Minibinder design against the heme-degrading monooxygenase HmoA

The target is HmoA from Bosea sp. OK403: MIVTVLRSRLKPGVQDEYGPAAQRMSERARTMPGYVSHKGFVADDGERVTIVEFETEEALNQWRVDIEHREAKKRGFENFYSEFKYQICSVIRARAWLAKAPPGKAG

The starting minibinder is: GEVEKLMREYREFERLLEEAERSGETDWKLMLAAEEAWASARIILAENPDIDPGVRRKIERVLEAVEKYEQ

Predicted starting complex, target first:
Amino acid sequence: MIVTVLRSRLKPGVQDEYGPAAQRMSERARTMPGYVSHKGFVADDGERVTIVEFETEEALNQWRVDIEHREAKKRGFENFYSEFKYQICSVIRARAWLAKAPPGKAG
Amino acid sequence: GEVEKLMREYREFERLLEEAERSGETDWKLMLAAEEAWASARIILAENPDIDPGVRRKIERVLEAVEKYEQ
């Protein structure tokens, strides 16, 4: 399991253009062999974090060379981001617990 | 060709890296240059499994240098 952690901040005034572009990359990532997950978060101070998971480093490398992903990354650097940092991590240990559906969610 | 383009991308990466080391600052251009050189090198190797061994070694050195920067 490989986990990528992408941290960014947006330039002022690009939210409307960035949202659809980010959505398109999330949809593209789901089509990649070895894809596990892709989720974005926005902190209270506006910092964005995207967590992307792939089964293997080779699978991640195929995502990293994908032409649509590279074009989106270039556009992000040129037009959207005021900060961008990333880490590529291997998972040393993992456990998960999933609660039953929360009260009121099932309606 | 593709190898000439890679070497131009790599020279740009080297220039930007040297500038960042001298100034103590980095910007997105260096990060993008690293990503582009890395991707170009990997694509060439993947698409050309029988490439000349000397050329392969040159491309592998580009990968090593970019990956060291990313370490």
């Amino acid at each position: 399991m490989i986990v990528t952690v992408l941290r960014s901040r947006l330039k002022p005034g690009v939210q409307d253009e960035y949202g659809p572009a980010a959505q398109r990359m999330s949809e593209r990532a789901r089509t990649m062999p070895g894809y596990v997950s892709h989720k974005g978060f926005v902190a209270d101070d506006g910092e964005r974090v995207t967590i992307v998971e792939f089964e293997t480093e080779e699978a991640l490398n195929q995502w990293r060379v994908d032409i649509e992903h590279r074009e989106a990354k270039k556009r992000g650097f040129e037009n959207f981001y005021s900060e961008f940092k990333y880490q590529i991590c291997s998972v040393i240990r993992a456990r998960a617990w999933l609660a039953k559906a929360p009260p009121g969610k099932a309606g | 060709g593709e190898v000439e383009k890679l070497m131009r991308e790599y020279r740009e990466f080297e220039r930007l890296l040297e500038e960042a080391e001298r100034s103590g600052e980095t910007d997105w251009k260096l990060m993008l240059a690293a990503e582009e050189a890395w991707a170009s090198a990997r694509i060439i190797l993947a698409e050309n499994p029988d490439i000349d061994p000397g050329v392969r070694r040159k491309i592998e050195r580009v990968l090593e240098a970019v990956e060291k920067y990313e370490q």

All structures and binding outcomes described here are computed predictions, not measurements.

Trial 1. It seems that E35P and R42Y, placed in the starting design, are unfavorable to predicted binding. Both sit in the binder's second helix. E35 forms salt bridges with target R64 and K73 and a hydrogen bond with target Y86, whereas proline only rests against Y86. Tyrosine extends position 42 from target N61 to E57 and E58, but binder W38 loses its hold on target N61, R64 and V65. Lost charge pairing and proline's strain on the helix probably outweigh the gain.

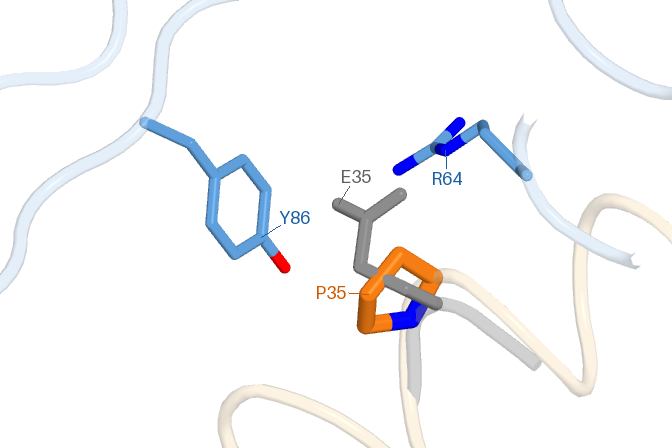
E35P near target R64 and Y86, with the old binder laid onto the new pose, the old side chain gray, the new one orange and target residues blue. Throughout, dashed lines are the polar contacts of just the one model drawn; the text counts only contacts that most of the models share.

Trial 2. Assuming the binder acquires L32M and A39G, the complex is predicted to be less stable. Methionine keeps the leucine's contacts with target K74 and F77 and adds R70 and K73. Glycine gives up the alanine's contact with target R70, and binder W38 slips off target N61 and V65. Glycine may loosen the second helix enough to cancel any benefit from methionine.

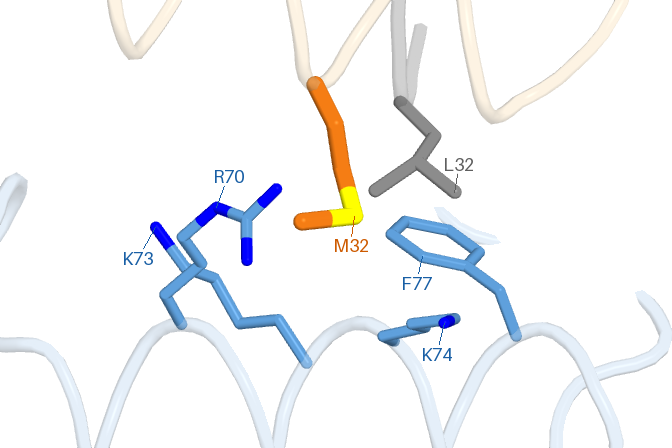
L32M beside target R70, K73, K74 and F77.

Trial 3. Given E36A and E70M, predicted binding drops. Binder E36 pairs with target R70, while binder E70, in the third helix, pairs with target R64 and hydrogen-bonds to Y86. The neutral replacements only graze those arginines, and binder E35 also loses its links to target R64 and Y86. This basic patch appears to favor acidic partners.

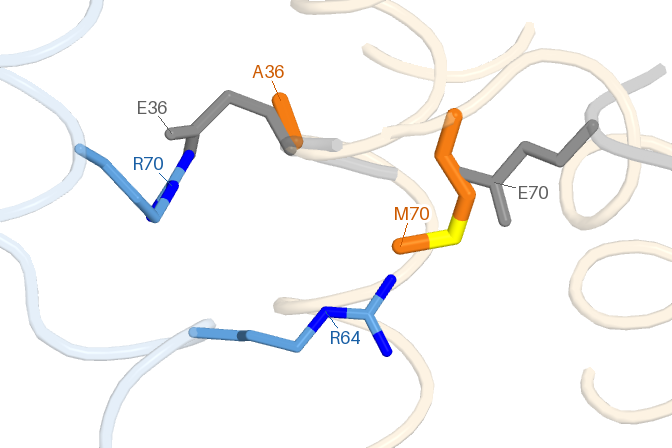
E70M and E36A near target R64 and R70, with the old binder laid onto the new pose.

Trial 4. The variant with E36K and I43S is predicted to bind far less tightly than the working design. Lysine abandons the salt bridge to target R70, and serine hardly reaches target V65, which isoleucine covers. Reversing a charge near an arginine and uncovering a hydrophobic side chain are both plausible costs.

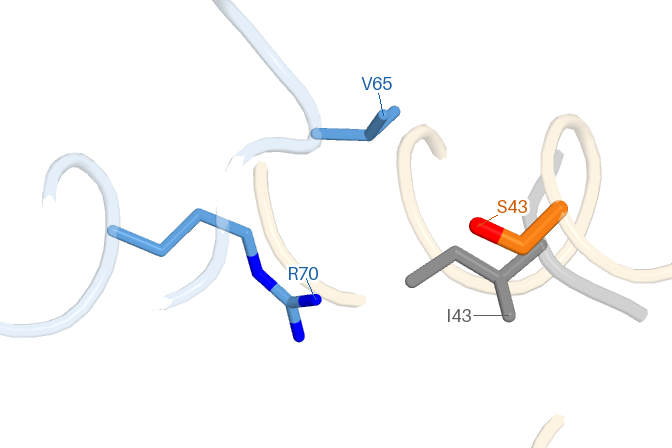
I43S with target V65 and R70.

Trial 5. With E35A and A39V, the modelled association seems to deteriorate. Alanine cannot keep the glutamate's salt bridges to target R64 and K73. Valine moves the contact at position 39 from target R70 to N61, R64 and V65, while binder W38 loses N61 and R64. The branched side chain may compete with the tryptophan for that surface.

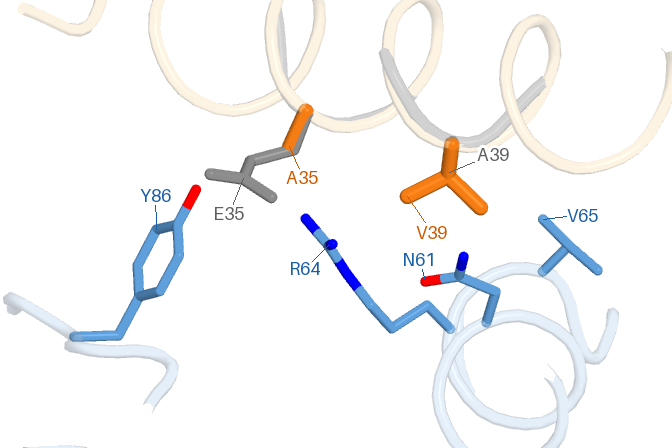
A39V and E35A with target N61, R64, V65 and Y86, the old binder laid onto the new pose.

Trial 6. W38G and I43L together seem about neutral for predicted binding, and are not kept. Glycine loses the tryptophan's contacts with target N61, R64 and V65. The binder shifts, and position 43 spreads from target V65 to E58, N61 and Q62 as well. The new contacts may offset the loss, so the tie does not show that W38 is dispensable.

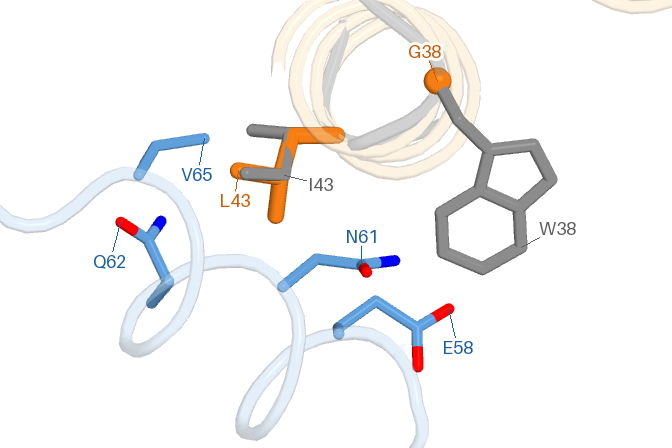
I43L and W38G with target E58, N61, Q62 and V65, the old binder laid onto the new pose.

Trial 7. If the binder acquires A39R and E70V, the complex is expected to be far less stable. The variant cannot be placed reliably on the target, so its contacts are unknown. Judging from the working design, a long positive side chain replaces an alanine lying against target R70, and valine removes an acid that engages target R64 and Y86. Either could be disruptive.

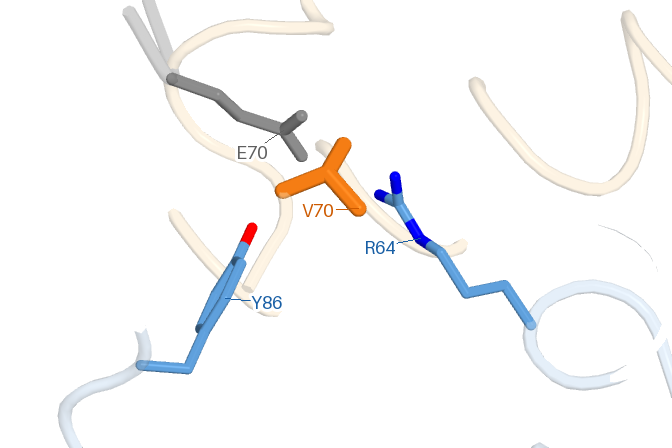
E70V near target R64 and Y86, with the variant laid onto the earlier design's pose.

Trial 8. Given E35D and R42W, predicted binding rises. The arginine at 42 touches only target N61, whereas tryptophan lies across E58, N61, Q62 and V65. The shorter acid at 35 keeps the salt bridge to target K73 but, in this model, not the links to R64 and Y86. The broad ring covering the target helix is the likelier source of the gain, though neither substitution is tested alone. Both enter the working design.

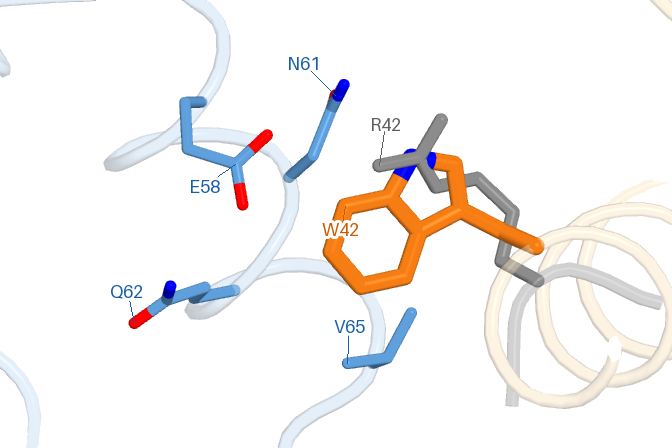
R42W with target E58, N61, Q62 and V65.

Trial 9. The variant with E36Q and A39I is expected to bind far less tightly than the working design. No dependable bound arrangement emerges, so any explanation is tentative. Glutamine removes the charge that pairs with target R70, and isoleucine may be too bulky for the alanine's place against target V65 and R70.

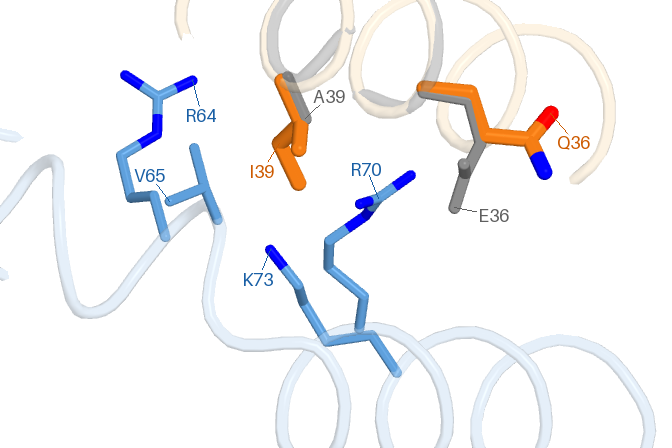
A39I and E36Q near target R64, V65, R70 and K73, with the variant laid onto the earlier design's pose.

Trial 10. With M31V and W42H, the computed association seems to weaken. M31, in the second helix, reaches an aromatic cluster of target F77, F84 and Y86, but valine reaches only F77. Histidine merely brushes target N61 and V65, leaving most of the tryptophan's footprint uncovered. Both smaller side chains probably bury less surface.

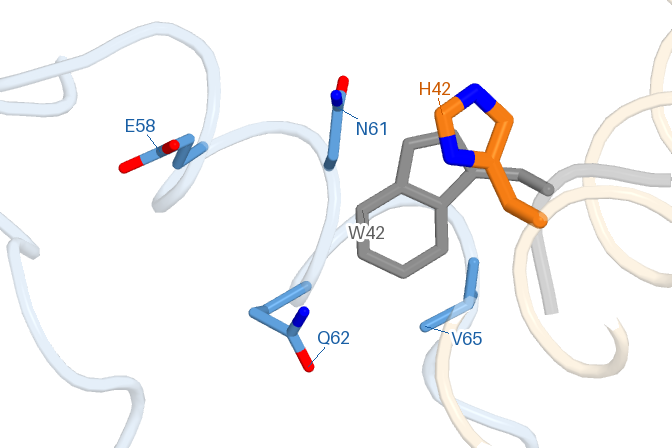
W42H with target E58, N61, Q62 and V65.

Trial 11. It seems that A46K and E67R, placed in the working design, are favorable to predicted binding. Neither original residue has a lasting target contact. Lysine, toward the end of the second helix, forms a salt bridge with target E58, while R67 in the third helix still makes no contact. The new charge pair is the simplest explanation, although an indirect effect of R67 remains possible. Both are carried forward.

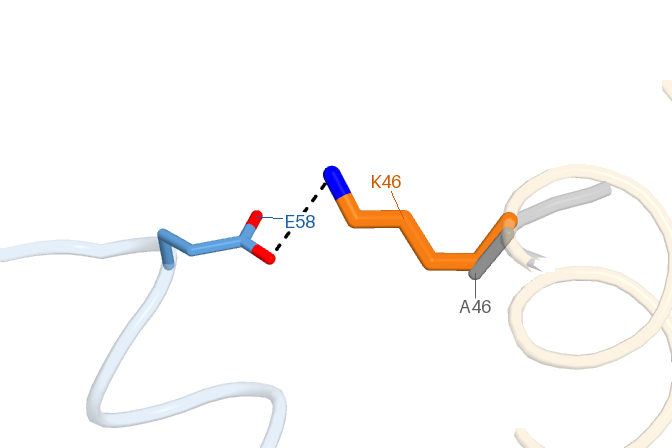
A46K beside target E58.

Trial 12. Assuming the binder takes on A39D and W42K, the modelled complex is far less stable. Aspartate trades the alanine's contact with target R70 for a salt bridge to R64, and lysine retains only a light touch on target N61. The binder shifts, with its W38 losing target N61 and R64 and its M31 losing target Y86. The added charge pair apparently cannot replace so much packing.

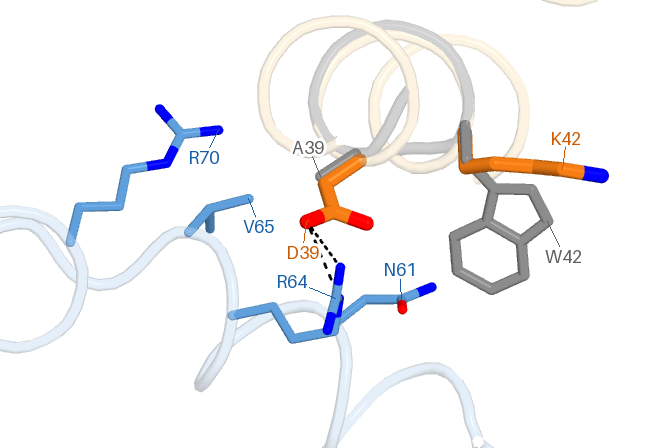
W42K and A39D with target N61, R64, V65 and R70, the old binder laid onto the new pose.

Trial 13. Given I43L and E47R, predicted binding stays about level. Leucine covers target V65 as isoleucine does, and position 47 stays clear of the target with either charge. A similar hydrophobic side chain seems acceptable at 43. The working design is unchanged.

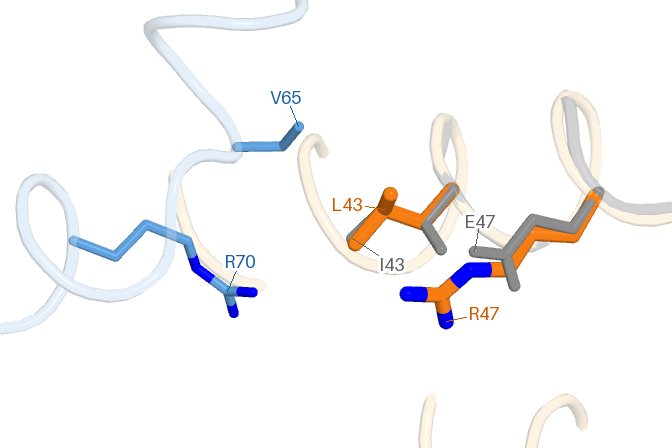
I43L and E47R with target V65 and R70.

Trial 14. The variant with D35S and W38G is computed to bind far less tightly than the working design. As that design is now modelled, D35 pairs with both target R64 and K73, and W38 lies against target N61, R64 and V65. Neither replacement holds any of these contacts, and binder M31 also loses target F77 and Y86. Unlike in trial 6, the tryptophan and the acid go together, which may explain the severity.

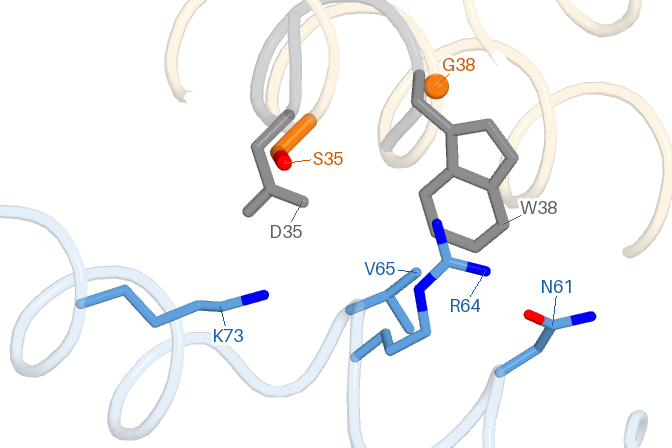
W38G and D35S with target N61, R64, V65 and K73.

Trial 15. With K5E and E36L, the predicted association seems to deteriorate. K5, in the binder's first helix, puts a positive charge near target R70. Glutamate removes that mismatch but finds no partner, while leucine at 36 gives up the salt bridge to R70. Any relief from repulsion appears too small to pay for the lost pair.

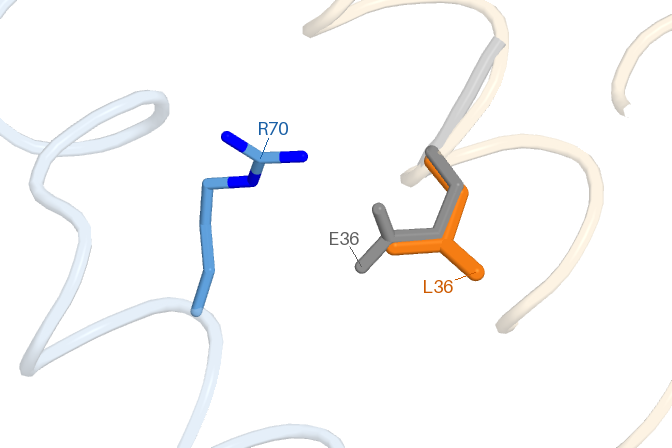
E36L beside target R70.

Trial 16. W38D and W42L appear unfavorable to predicted binding. Aspartate exchanges the broad contact of W38 for a salt bridge with target R64. Leucine keeps target N61 and V65 but not E58 or Q62, and binder K46 loses its pairing with target E58. This stretch of the target seems better served by large rings.

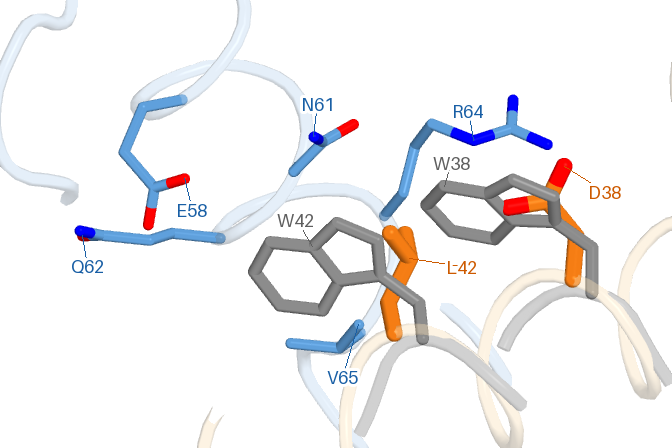
W42L and W38D with target E58, N61, Q62, R64 and V65.

Trial 17. If the binder acquires M31A and K46H, the complex is predicted to be less stable. Alanine still meets target F77 but falls short of F84 and Y86, as valine does in trial 10. Histidine, shorter than lysine and mostly uncharged, loses the salt bridge to target E58. Binder E70 also parts from target Y86, so the cost may be spread across the interface.

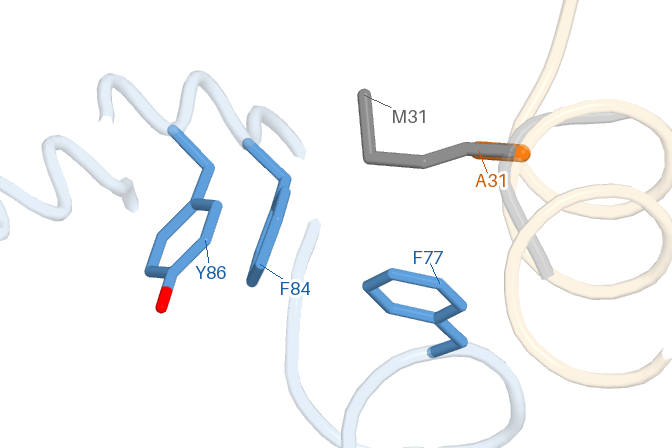
M31A with target F77, F84 and Y86.

Trial 18. Given L32N and D35E, computed binding stays roughly level, and neither is adopted. Asparagine keeps the leucine's contact with target F77 but loses K74. Glutamate keeps the salt bridge to target K73 but not R64. Either acid seems workable at 35, which supports, without proving, a leading role for W42 in trial 8.

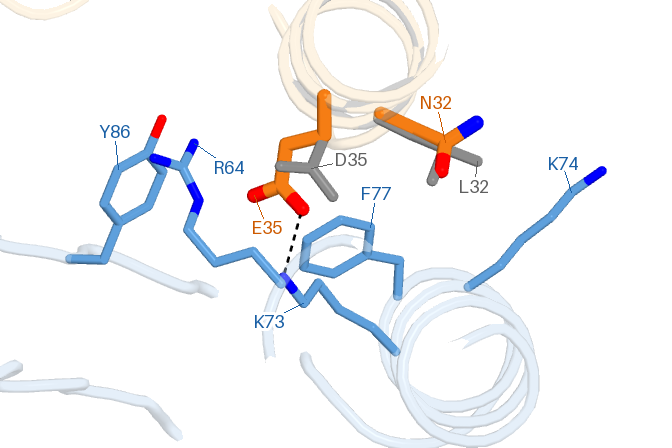
D35E and L32N with target R64, K73, K74, F77 and Y86.

Trial 19. The variant with W42K and E70K is predicted to bind less tightly than the working design. Lysine at 42 only skims target N61 and V65 in place of the tryptophan's broad contact. Lysine at 70 loses the glutamate's hold on target R64 and Y86, and binder D35 also loses R64. Reduced packing and weaker charge pairing probably both contribute.

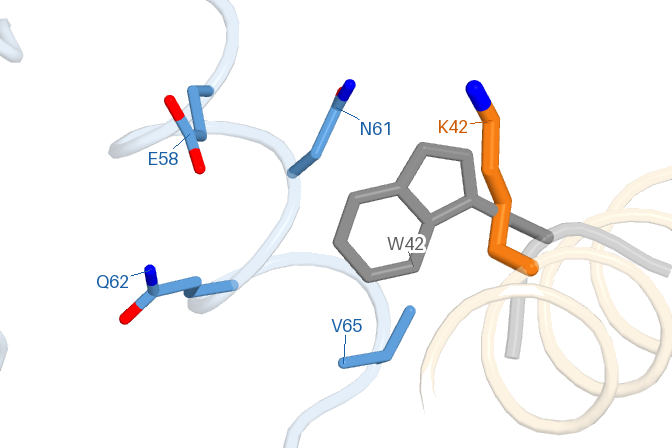
W42K with target E58, N61, Q62 and V65.

The best design is the one from trial 11, carrying E35D, R42W, A46K and E67R. It is predicted to bind far better than the starting design, and its interface is modelled with confidence.

Its sequence is: GEVEKLMREYREFERLLEEAERSGETDWKLMLAADEAWASAWIILKENPDIDPGVRRKIERVLEAVRKYEQ

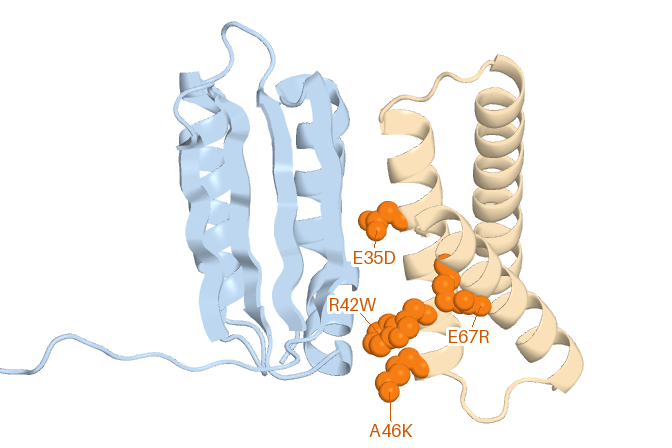
The whole final complex, with the target pale blue, the binder pale orange and side chains that differ from the start as orange spheres.

The predictions favor a binder whose second helix combines broad packing with matched charges, although paired substitutions leave individual contributions uncertain. Tryptophans at binder positions 38 and 42 cover the target helix from E58 to V65, with isoleucine or leucine at 43 against V65. A long hydrophobic side chain, methionine here, suits position 31 against target F77, F84 and Y86. Binder W28 and L32 also meet target F77, but the first is untested and the second seems tolerant of change.

For charges, the predictions favor acids at binder positions 35, 36 and 70, facing target R64, R70 and K73, and lysine at 46, facing target E58. Alanine is the safest choice at 39, since every variant that alters it fares worse. They argue against shrinking 31 or 42, removing the ring at 38 without compensating contacts, neutralizing or reversing the interface acids, and putting proline in the binding helix.